A tyrosine flanked by aliphatic side chains marks this site on the strands of bacterial single-stranded DNA-binding protein. All structures and binding effects described here come from computation, not experiment.

Target: MNSVNKVILIGNVGKDPEVRYLEGNVPVCRFPLATSESYRNRSGENVTQTEWHNIVLWRGLAEIAQKFVKKGTPLYIEGRISTRSFDDRDGNKRYITEIVASNMILLGRRPEQQGPDEGKPVTDVETGEPHISEGQPTQPSDDDLPF

Starting minibinder: PSLRERLERRMFRAMVVFFNILREYIRKNGLDEDLLATGWRIYRQDPQTFGRVMRAILRILYGRYGAKDPALFRRLMRAFRRFLRRLRAWARSQ

Backbone model:
Amino acid sequence: MNSVNKVILIGNVGKDPEVRYLEGNVPVCRFPLATSESYRNRSGENVTQTEWHNIVLWRGLAEIAQKFVKKGTPLYIEGRISTRSFDDRDGNKRYITEIVASNMILLGRRPEQQGPDEGKPVTDVETGEPHISEGQPTQPSDDDLPF
Amino acid sequence: PSLRERLERRMFRAMVVFFNILREYIRKNGLDEDLLATGWRIYRQDPQTFGRVMRAILRILYGRYGAKDPALFRRLMRAFRRFLRRLRAWARSQ
């Protein structure tokens, strides 16, 4: 293979996803995703730059997004760049660049819980299940890792 | 064993420790288990990209979950740093 078209993005959803069903009952979902970088400029000031990406999800990913993704959701996106053109109302050629996702991971709370516990530092962490790592007080020495 | 082989063994050991602790963290916090599979795939395809991607993910996880189980998260971060250190040493030996 002589080409690579690969994008990895980690950012926050800019607005609630819009899902449509195309011919053949094929779902497609679109939403903007924000990625931000901070750097120090020549004057020593901290600057934050935000880039907006047009995310496109198909089929199973679209259905997952419909159920579990909302404005502000932190996401990992893996996909490819796809640029298309169209003529606008004035006849001018316009270009839109989209990121067609092949993989999406929600980096926030597991969506299976619909409780009113949002905003509280609660319960999702401590289950009391017997795990070896829970029964081992791990000393923070590099040579003392459990293996 | 050669220096290269010793570095590879140390890197592999650190890798297994990191992924096991990551798995424990994912399960305890009800996170998407695809995170584990994705991390593994990125590492296999491009270890340098893995370090950058995983660091960004862990920063997000710290902001959302770090205060709930700080001891486990500290173990996760220690394992991550050790893994990255060993990965860099191995990469230099290539």

That tyrosine, target Tyr76, initially meets binder Thr38 and Ile42 in helix 2 and Val53 in helix 3. Each mutant carries substitutions in the binder and is compared with the parent, the best design so far.

## Mutant 1

The substitution p.Asp34Asn is predicted to improve binding. In helix 2, the aspartate only grazes target Ile105, whereas asparagine rests against it and, in a shifted pose, hydrogen-bonds to target Asn103 and the Met104 backbone. The amide probably helps because, unlike a carboxylate, it can donate hydrogen bonds. Asn34 is kept.

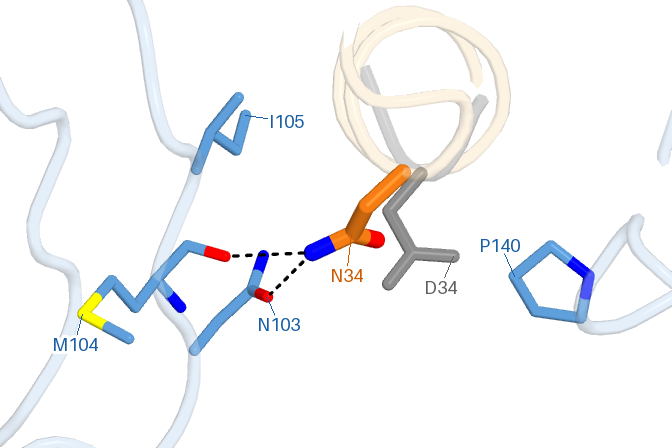
The p.Asp34Asn site, with the old side chain gray, the new one orange, and target Asn103, Met104, Ile105 and Pro140 blue. Dashes in these pictures mark polar contacts in a single prediction; only those that persist from model to model count as bonds in the text.

## Mutant 2

With p.Arg23Tyr, the design is predicted to bind far worse. Arg23, in helix 1, has no stable target contact in the parent, and the mutant cannot be placed reliably, so contacts do not explain the loss.

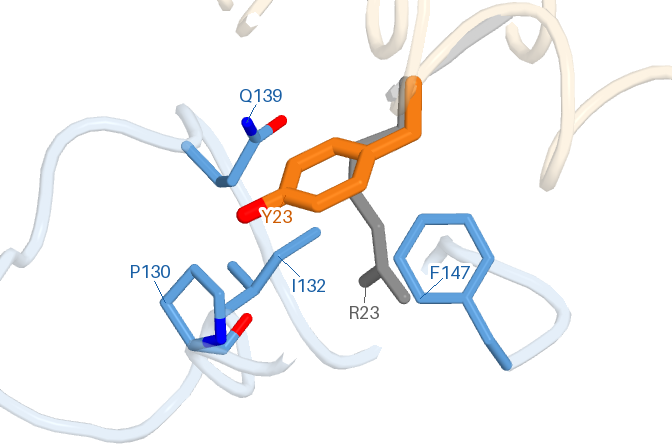
The p.Arg23Tyr mutant overlaid on the parent's pose, near target Pro130, Ile132, Gln139 and Phe147.

## Mutant 3

Lengthening the amide with p.Asn34Gln is predicted to impair binding. Glutamine still reaches target Asn103 and Ile105 but loses the hydrogen bond to the Met104 backbone as the pose shifts. Its extra methylene probably misaligns the amide.

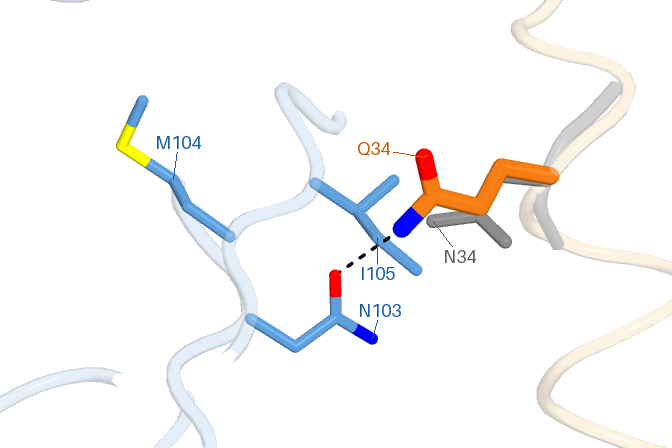
The p.Asn34Gln site beside target Asn103, Met104 and Ile105.

## Mutant 4

The p.Arg23Ile mutant is predicted to bind much worse. Again there is no reliable pose, and no persistent arginine contact to account for the result. Since aromatic and aliphatic replacements both fare badly, the positive charge may matter.

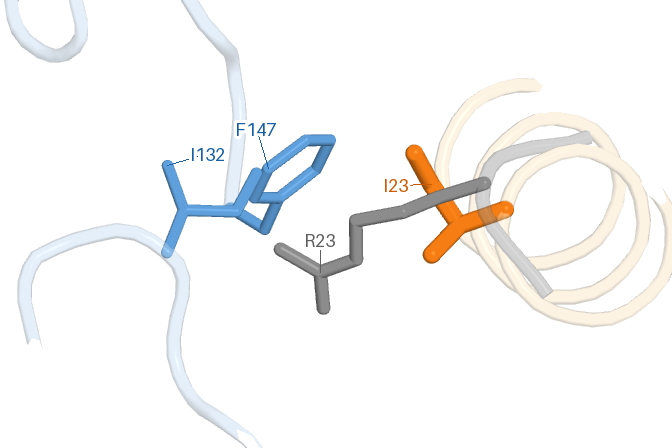
The p.Arg23Ile mutant overlaid on the parent's pose, near target Ile132 and Phe147.

## Mutant 5

Together, p.Ala37Arg + p.Thr38Val in helix 2 are predicted to impair binding. Arginine brushes target Ser141, Asp142 and Leu145, where alanine has no lasting contact. Valine preserves packing against target Tyr76 and Ile105 but lacks threonine's hydrogen bond to Asn103. This pair alone cannot assign blame to either substitution.

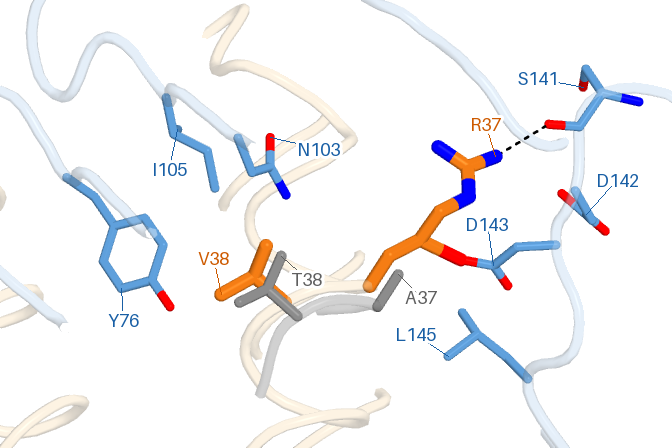
The p.Ala37Arg + p.Thr38Val sites, with target residues including Tyr76, Asn103, Ile105 and Asp142.

## Mutant 6

Removing the side chain with p.Asn34Gly is predicted to impair binding. The hydrogen bonds to target Asn103 and Met104 vanish, little contact with Ile105 remains, and the binder sits differently. Asparagine thus appears to help position helix 2.

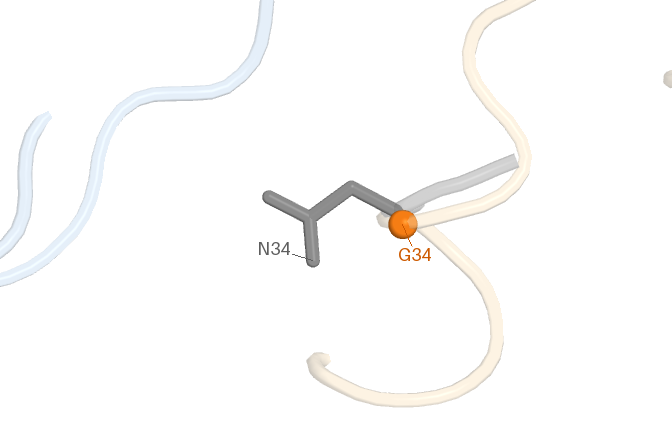
The p.Asn34Gly site, with no target residue near enough to draw.

## Mutant 7

The substitution p.Leu35Asp is predicted to impair binding severely. In the parent, this helix 2 leucine lies against target Ile105, while the mutant has no dependable pose. A carboxylate is probably costly to bury against that hydrophobic side chain.

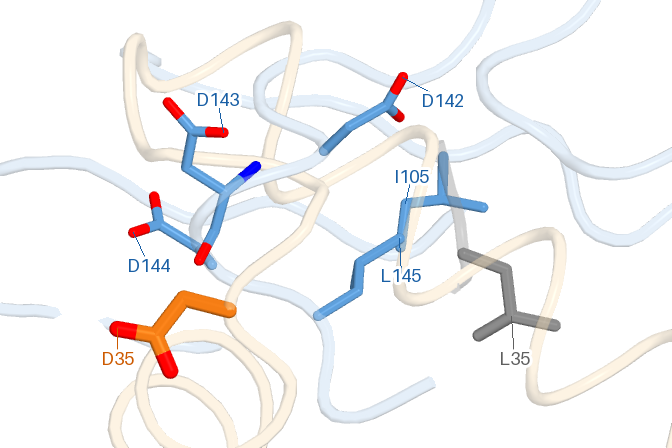
The p.Leu35Asp mutant overlaid on the parent's pose, near target Ile105 and Asp142 through Leu145.

## Mutant 8

With p.Asn20Arg in helix 1, the design is predicted to bind better. Asparagine has no regular partner, whereas arginine skims the target's terminal Phe147. The pose shifts, bringing binder Phe19 against that ring, although binder Asp32 loses its salt bridge to target Arg110. The gain may therefore be partly indirect. Arg20 joins Asn34 in the parent.

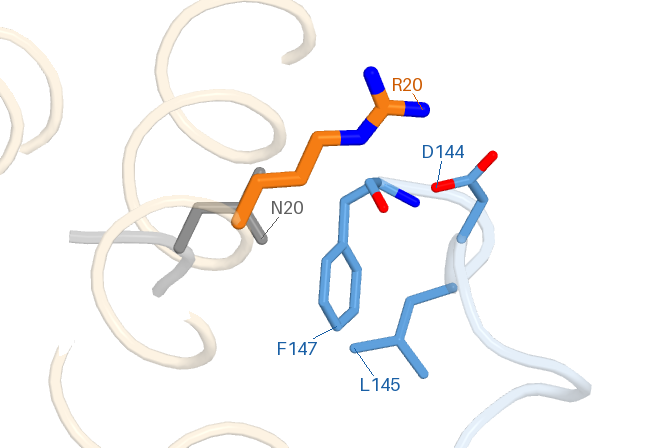
The p.Asn20Arg site beside target Asp144, Leu145 and Phe147.

## Mutant 9

The p.Phe19Tyr + p.Arg41Asn mutant is predicted to bind worse. In helix 1, tyrosine gives up phenylalanine's contact with target Phe147. In helix 2, asparagine removes a like-charge approach to target Lys6 but also the salt bridge to Glu78. Either lost attraction could contribute.

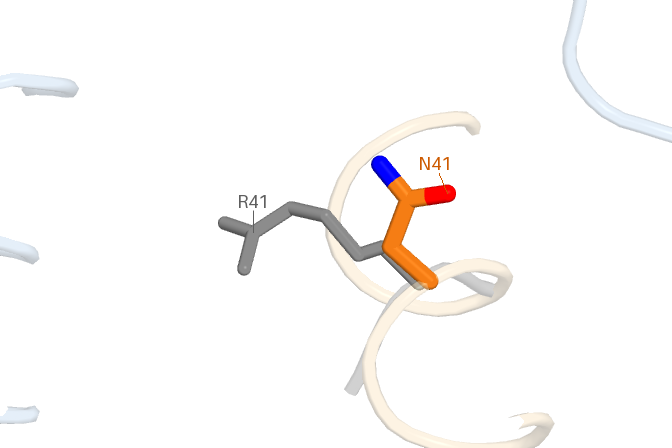
The p.Arg41Asn site, with no target residue close enough to show.

## Mutant 10

Combining p.Arg20Lys + p.Leu36Val is predicted to impair binding. Lysine engages target Phe147 more fully than arginine does, while valine in helix 2 loses leucine's faint contact with target Leu145. As the pose shifts, binder Asp32 and Asn34 lose their hydrogen bonds to the target backbone, which may outweigh the added packing.

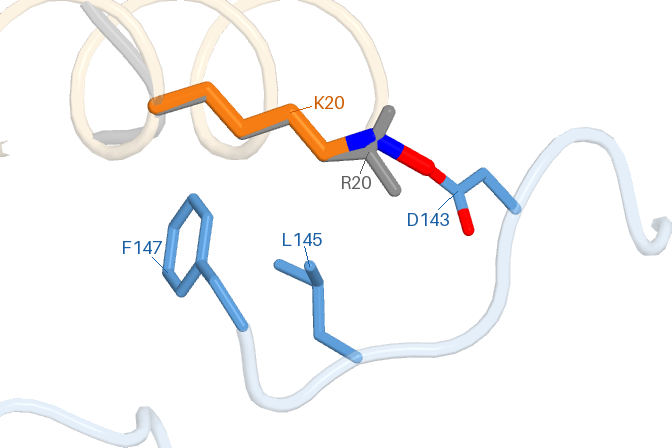
The p.Arg20Lys site beside target Asp143, Leu145 and Phe147.

## Mutant 11

On its own, p.Thr38Val is predicted to impair binding greatly. Valine matches threonine's shape and still meets target Tyr76 and Ile105, but it cannot hydrogen-bond to Asn103. Binder Asp32 and Asn34 also lose their hold on the target backbone, suggesting that the hydroxyl supports a wider network.

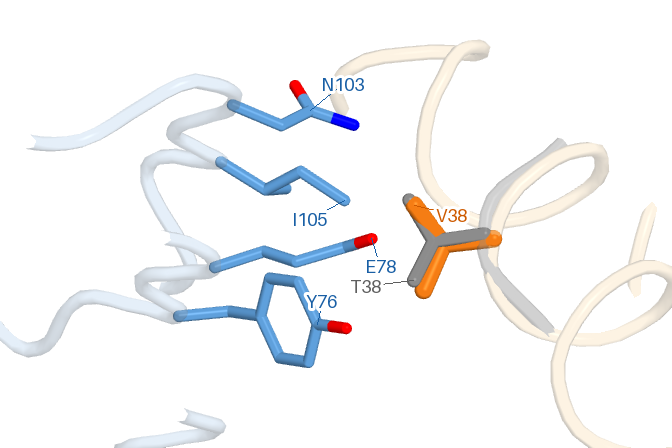
The p.Thr38Val site among target Tyr76, Glu78, Asn103 and Ile105.

## Mutant 12

Taken alone, p.Ala37Arg is predicted to improve binding. Alanine lightly touches target Gln139 in this parent, and arginine finds no consistent partner in the shifted pose, so direct contacts leave the gain unexplained. The result points to valine as the likely liability in mutant 5. Arg37 is carried forward.

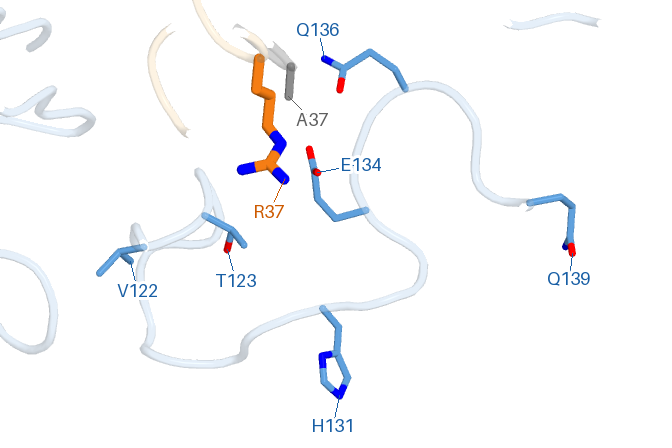
The p.Ala37Arg site, with target residues including Glu134, Gln136 and Gln139.

## Mutant 13

The p.Leu61Tyr + p.Lys68Glu mutant is predicted to bind better. Both positions lie in helix 3. Tyrosine settles against target Leu107, which leucine scarcely reaches, and glutamate replaces a like-charge encounter with target Arg109 by a salt bridge. Fuller packing and complementary charge may each help, but their shares are unknown. Both substitutions enter the parent.

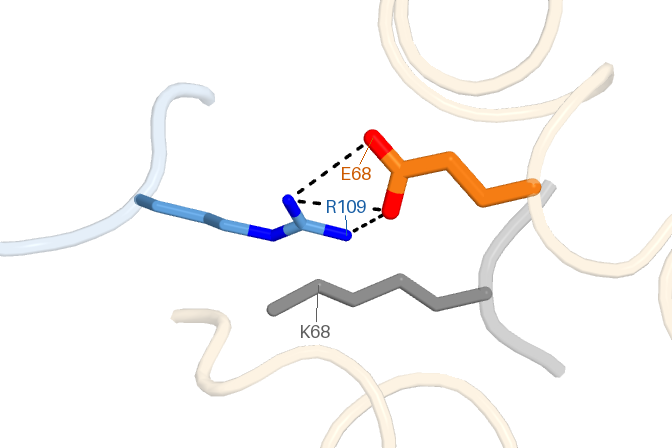
The p.Lys68Glu site beside target Arg109.

## Mutant 14

With p.Arg37Phe + p.Ile60Trp, the design is predicted to bind worse. In this parent, Arg37 forms a salt bridge with target Asp142, which phenylalanine trades for packing against Gln139, Pro140 and Leu145. Tryptophan in helix 3 retains isoleucine's contacts with target Pro74 and Leu107 and adds Gly108. The extra packing may not repay the lost charge pair, though neither substitution is tested alone.

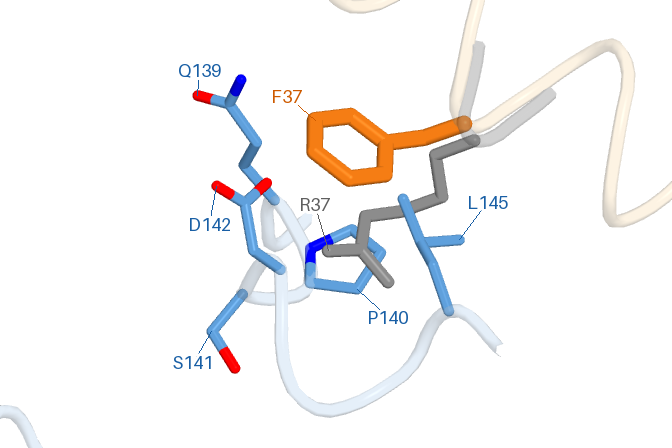
The p.Arg37Phe site beside target Gln139 through Asp142 and Leu145.

## Mutant 15

The p.Thr38Phe mutant is predicted to bind far worse. The ring lies against target Asn103 and Ile105 but forfeits threonine's Tyr76 contact and Asn103 hydrogen bond, and binder Asn34 loses its contacts too. As with valine, the missing hydroxyl is a likely cause, perhaps compounded here by bulk.

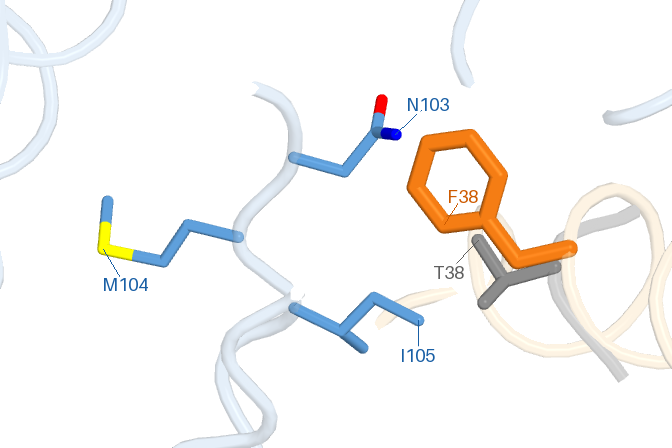
The p.Thr38Phe site beside target Asn103, Met104 and Ile105.

## What the target favors

The best design overall is mutant 13, which carries p.Asn20Arg + p.Asp34Asn + p.Ala37Arg + p.Leu61Tyr + p.Lys68Glu and is predicted to bind far better than the start.

Final sequence: PSLRERLERRMFRAMVVFFRILREYIRKNGLDENLLRTGWRIYRQDPQTFGRVMRAILRIYYGRYGAEDPALFRRLMRAFRRFLRRLRAWARSQ

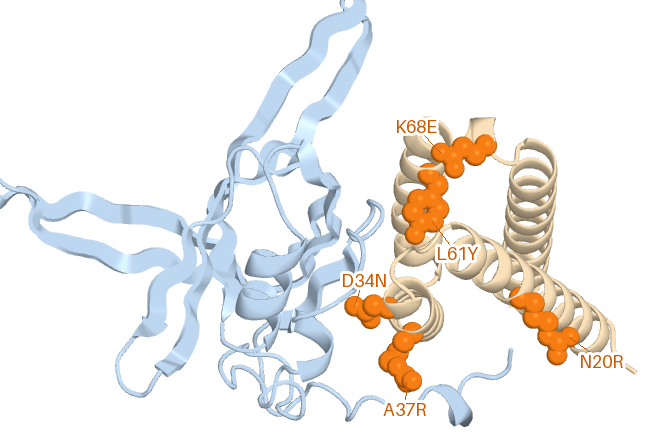
The final complex, with the target pale blue, the binder pale orange, and side chains that differ from the start as orange spheres.

The predictions favor compact hydrogen-bonding side chains, binder Asn34 and Thr38, against the target strand from Asn103 to Ile105. Around them, binder Leu35, Ile42, Val53, Ile57, Ile60 and Tyr61 provide hydrophobic cover for target Pro74, Tyr76, Ile105 and Leu107. The preferred design also matches charges, pairing binder Arg37, Arg41 and Glu68 with target Asp142, Glu78 and Arg109, respectively, while binder Phe19, Arg20 and Arg23 gather around target Phe147.

They disfavor an acidic, longer or absent side chain at binder position 34, a nonpolar one at 38, a carboxylate at 35, and uncharged replacements for Arg23. Above all, they favor preserving the hydrogen bonds along the target strand.